Target, a putative intracellular protease/amidase from Mycoplasmopsis citelli (possibly one domain of it): MKILVVLENRFNDIELTNPLSCLRRADEKLEIDYYHPSLKSIKSQYGLFEITNIKNLVNLDDYDLLFIPGGYAAQLLRSNEEALKLISTFKGPIAAICDAPNTLREHNLIDQNTPYSGYPSQWSEELRSLNYKPDYVTNLLKDKKLITARCADAGMQLGYELVEHFYGQKALEKVHLAMRTTK

Starting binder, a 64-residue minibinder: MLSEEEVEEIIRKAAVRLFYEIRGALYELSAERNDGDDDGPYDPELLALYRRVRRRFRPFFRRR

Predicted complex (target, then binder):
Amino acid sequence: MKILVVLENRFNDIELTNPLSCLRRADEKLEIDYYHPSLKSIKSQYGLFEITNIKNLVNLDDYDLLFIPGGYAAQLLRSNEEALKLISTFKGPIAAICDAPNTLREHNLIDQNTPYSGYPSQWSEELRSLNYKPDYVTNLLKDKKLITARCADAGMQLGYELVEHFYGQKALEKVHLAMRTTK
Amino acid sequence: MLSEEEVEEIIRKAAVRLFYEIRGALYELSAERNDGDDDGPYDPELLALYRRVRRRFRPFFRRR
């Protein structure tokens, strides 16, 4: 499996690592590429990580999943026309967390009739569609090629639901035992 | 020759772009006043200013 992560500066640290760690636990051969249209280095919101292996040009046909972590990065993404265009062009499944679903909804990359989870920001309040959900995760991978998560605390649940979708229930049970010590 | 509809769409796209740049600047200032680690800024003055700016740009978001 190969994942493209759309980054901006100040992405939320655990929103990046937690879903990806679940997927890596299920598939140690998981390939992860980081994309930004122009930056060569990106620092996380809390300063725990610096990502330096950043691709400025990609072939979207190479990827099975496009993943967008939240944090302040989602606010920067709102004005990043090249990254938004890349996201709009991707035909595969999309996972987004925290404020990133709000950015996607506001740019019509999540349809107004599609249910979604996202960070309950007062800055997004009047821009939410009637299909905004309070749920930690809204999983529409089967029908809409979309999964969205509410906040940083939802990152593990997002990871688990991605594992189940791509690798199946037996892989999920192994990941659950490894990550939380229960089935 | 651009049609009236094409000119209006160019203007709308430029306005939406400008709005998100202004929002980003106000959001950044608000986050800095709240110790920079907050996913949701809570500076009441900057949020109120943002809402005033948003009201001015509302006509450009006709497809919410």

The site includes the target's helical residues Y72, Q75, R78, E81, E106 and Q122 through L127, plus loop residues such as R10 and Y119. The binder meets it with two helices and the loop between them. All structures and binding effects here come from computation, and none is an experimental result.

The first candidate is L26G+L46R+R64Y. Binder L26, in helix 1, packs against target W123, which L46 in helix 2 just brushes, while the terminal R64 grazes target Q112. For this variant, predicted affinity falls relative to the starting design, which remains the running best. No reliable pose emerges. Glycine may cost both packing and helix stability, but the three substitutions cannot be separated.

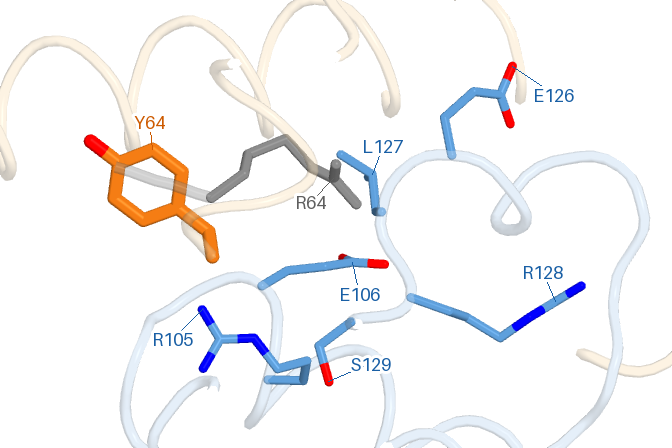
R64Y near target R105, E106 and E126 to S129, with the old side chain gray, the new one orange and target residues blue. These views use one predicted model apiece and draw its polar contacts as dashes; only those that persist from model to model count as bonds in the text.

Next comes R64Q alone, at that glancing contact with target Q112. Introduced into this binder, it is a neutral change for predicted binding and is not kept. The pose is uncertain, though a chain end with so little contact plausibly matters little.

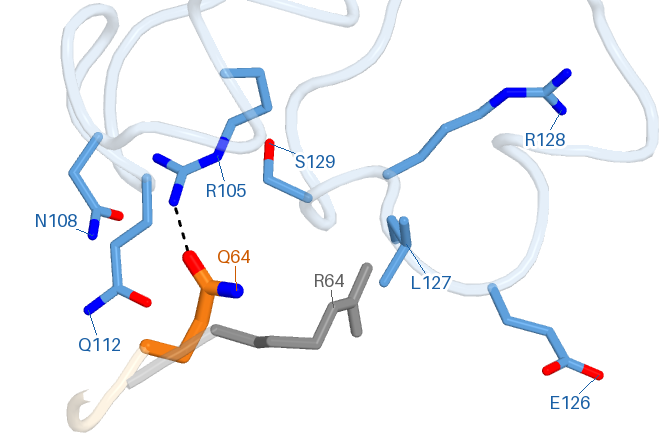
R64Q with target R105, N108, Q112 and E126 to S129.

R51K alters a helix 2 arginine that forms a salt bridge with target E125. It has a neutral influence on modelled binding and is set aside. Lysine keeps the positive charge, but without a trustworthy pose we cannot say whether the bridge survives.

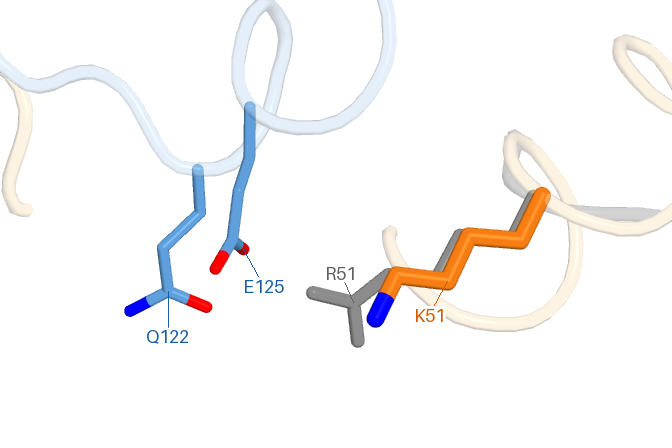
R51K beside target Q122 and E125.

R23A removes a busy helix 1 side chain. The arginine hydrogen-bonds to target Q75, S124 and the W123 backbone, pairs with E106, and packs against Q75, W123 and the like-charged R78. If we introduce R23A, predicted binding holds steady, and R23 stays. The variant has no dependable pose, and the old contacts do not explain this tolerance.

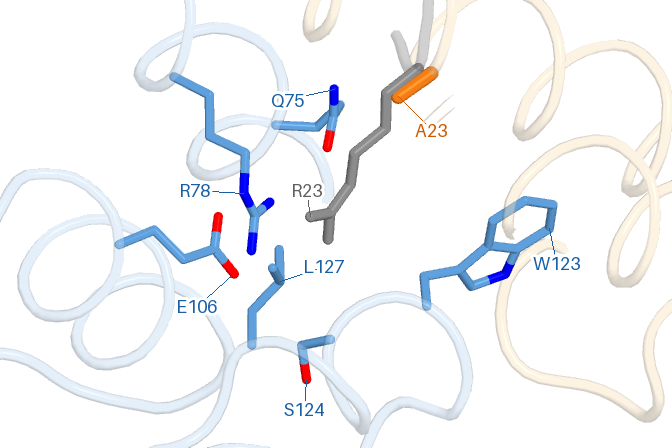
R23A among target Q75, R78, E106, W123, S124 and L127.

In E28L+L46I+Y50P, binder E28 starts out paired with target R10 and hydrogen-bonded to Y72. L46 brushes target W123, while Y50 packs on it and hydrogen-bonds to its backbone. Predicted affinity falls relative to the running best, so the set is dropped. Again the pose is unresolved. Proline inside helix 2 and the lost charge pair are both suspects.

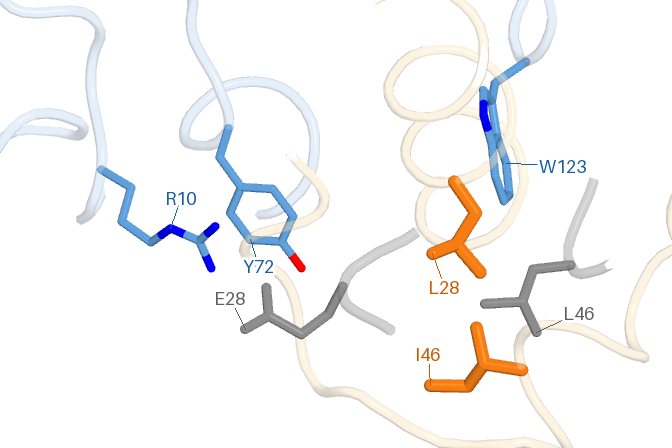
E28L and L46I with target R10, Y72 and W123, the variant laid onto the earlier design's pose.

L26V shortens the helix 1 leucine lying against target W123. The change is neutral for computed binding and is not adopted. Valine still packs on the tryptophan, so a smaller hydrophobic group seems sufficient.

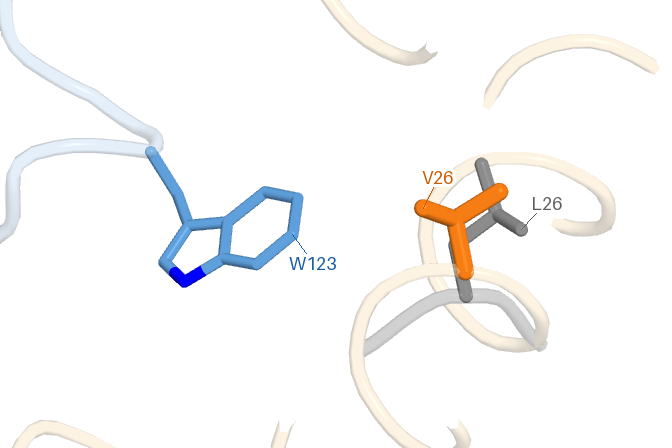
L26V against target W123.

G24A adds a methyl group where helix 1 passes lightly over target Y72 and Q75. It favors binding in the model and becomes the running best. Alanine touches those residues just as lightly, while binder D39 gains a backbone hydrogen bond to target Y119. Since alanine suits a helix better than glycine does, a steadier helix is a plausible cause.

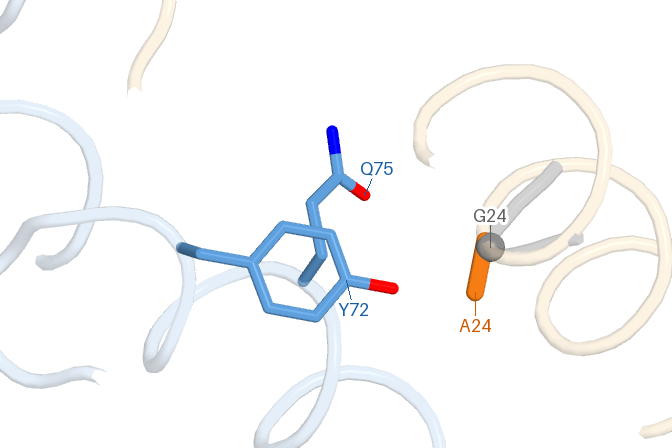
G24A next to target Y72 and Q75.

G40H puts a side chain on a binder loop residue with no lasting target contact. With it we see steady predicted binding, and the running best is unchanged. Histidine packs on target D99 and Y119, and binder P41 gains a backbone hydrogen bond to W123, but the D39 bond to Y119 disappears. The gains and the loss may cancel.

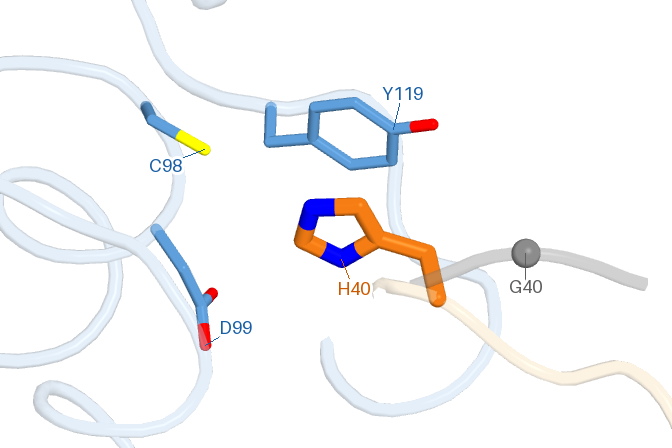
G40H with target C98, D99 and Y119.

D39E+Y42E+Y50H spans the loop and helix 2. Binder D39 has its backbone bond to target Y119, Y42 packs on Q122, and Y50 has its packing and backbone bond at W123. For this variant, predicted affinity rises, and all three substitutions are carried forward. Yet E39 has no stable contact, E42 only skims Q122, and H50 keeps the packing without the hydrogen bond. The contacts do not account for the gain, and no single substitution can claim it.

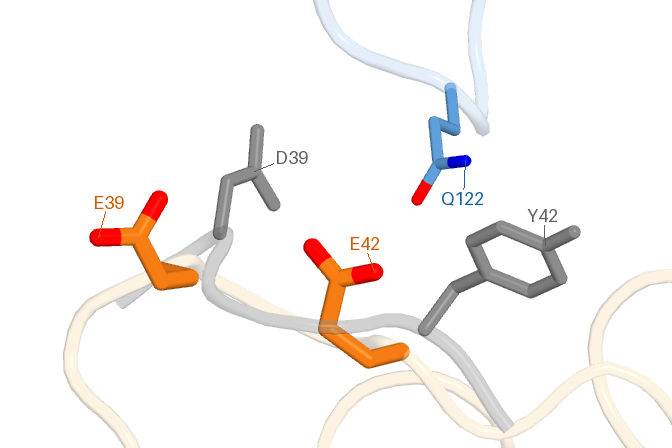
D39E and Y42E with target Q122, the old binder laid onto the new pose.

G40H now returns in the altered loop, where the glycine still has no persistent contact. Introduced into this binder, it is a predicted improvement and joins the running best. Histidine packs on target Y119, and neighboring E39 now packs against and hydrogen-bonds to target N12, despite nearing the like-charged E15. Binder R17 and R51 lose packing on target E81 and E126, respectively. Histidine may help position E39, which would explain why the same substitution was neutral in the earlier loop.

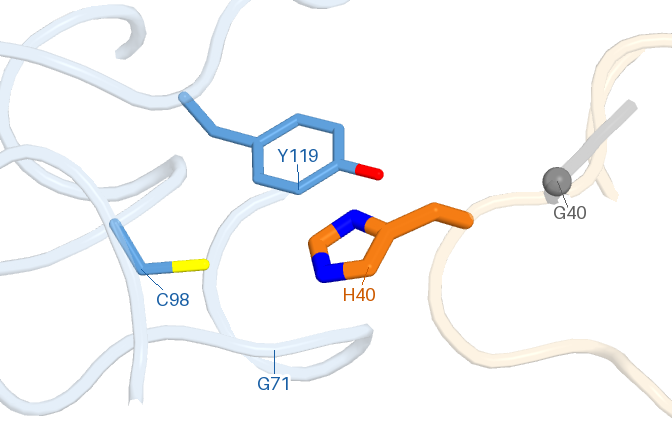
G40H with target G71, C98 and Y119.

L46V trims the helix 2 residue at the fringe of target W123. Its influence on modelled binding is neutral, and leucine stays. Valine makes the same faint contact. Binder R54 takes over the salt bridge to target E126 from R58 and leaves L127, perhaps an even trade.

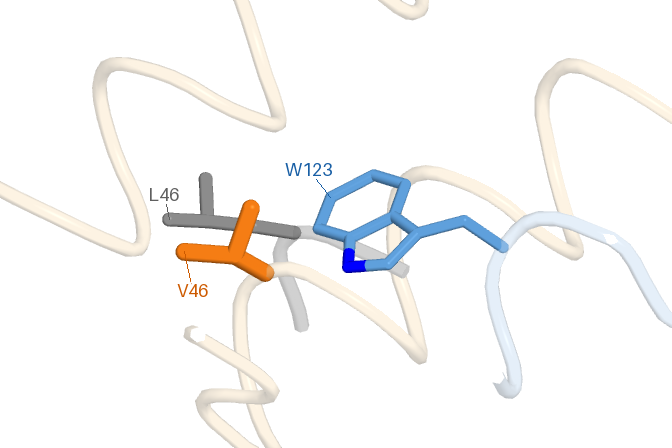
L46V near target W123.

S30V replaces a helix 1 serine that packs on target W123. If we introduce it, the model gives much looser binding, and it is discarded. Valine still contacts W123, while the salt bridge to target E126 passes from binder R58 to R51, which also packs there. That hardly explains so large a drop. A branched side chain may crowd the tryptophan or strain the helix.

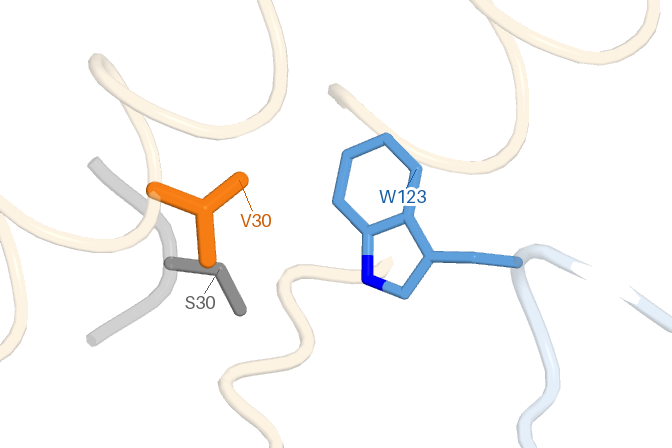
S30V against target W123.

H50Y restores tyrosine where the binder's histidine packs on target W123. Predicted affinity stays level, so H50 is retained. Tyrosine keeps the packing and recovers the hydrogen bond to the W123 backbone, while binder R58 loses its bridge to E126. Either ring appears adequate, which suggests that Y50H was not the main source of the earlier gain.

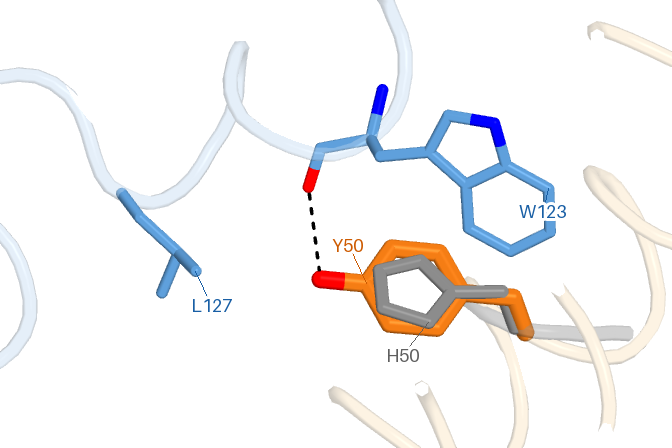
H50Y with target W123 and L127.

R54F exchanges a helix 2 arginine that rests on target L127. The substitution is an improvement for computed binding and gives a new running best. Phenylalanine packs on both E126 and L127, and binder F61 also reaches L127. In helix 1, R17 regains packing on target E81 and Y20 gains a hydrogen bond to E106. An exposed leucine probably prefers a nonpolar ring to a charged neighbor.

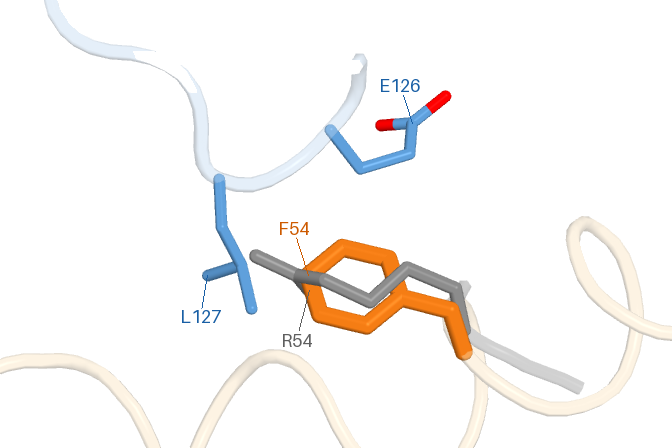
R54F against target E126 and L127.

A31M lengthens a helix 1 residue that only grazes target Y72. It disfavors binding in the prediction and is left out. Methionine packs on target R10 and Y72, and binder E28 gains a hydrogen bond to Y72, so the added contacts do not explain the loss. Confining a flexible side chain beside a charged arginine may cost more than it returns.

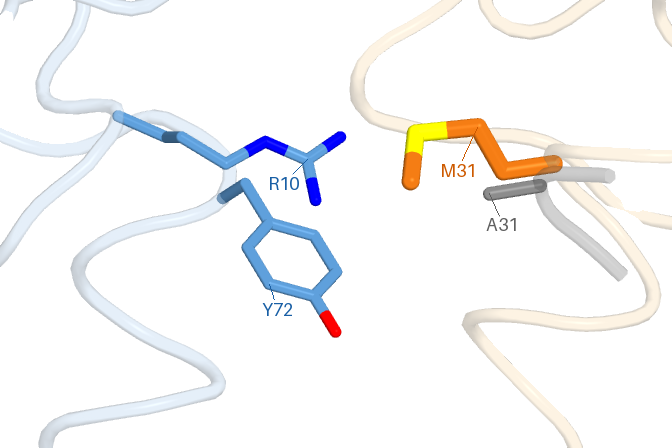
A31M with target R10 and Y72.

The best design overall carries G24A+D39E+G40H+Y42E+Y50H+R54F, and is predicted to bind far better than the start, with a confidently modelled interface: MLSEEEVEEIIRKAAVRLFYEIRAALYELSAERNDGDDEHPEDPELLALHRRVFRRFRPFFRRR

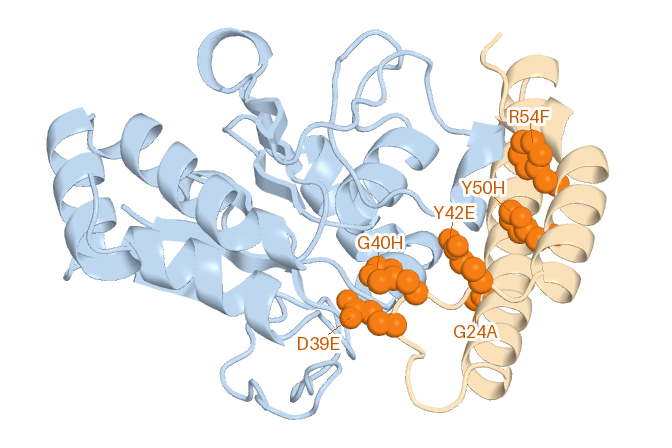
The final complex, target pale blue and binder pale orange, with side chains that differ from the start as orange spheres.

The predictions favor a binder that surrounds target W123, using L26, Y27, S30, L47 and H50 for packing and P41 for a backbone hydrogen bond. Position 26 accepts leucine or valine, and position 50 histidine or tyrosine. They also favor alanine over glycine at 24, and phenylalanine at 54, covering target L127 together with F61.

In the final model, the binder loop supplies acidic groups for polar partners: D38 meets target R10 and Q45, E39 meets N12 and Y46, and E42 meets Q122. H40 lies on Y119 and helps only in the revised loop. Binder R17, R23 and R51 pair with target E81, E106 and E125, and Y20 packs on R78 and H107, although R23 proved replaceable in the starting design.

The predictions argue against valine at 30 above all, and against methionine at 31. Glycine at 26 and proline at 50 also deserve caution, though each appears only in combination with other substitutions.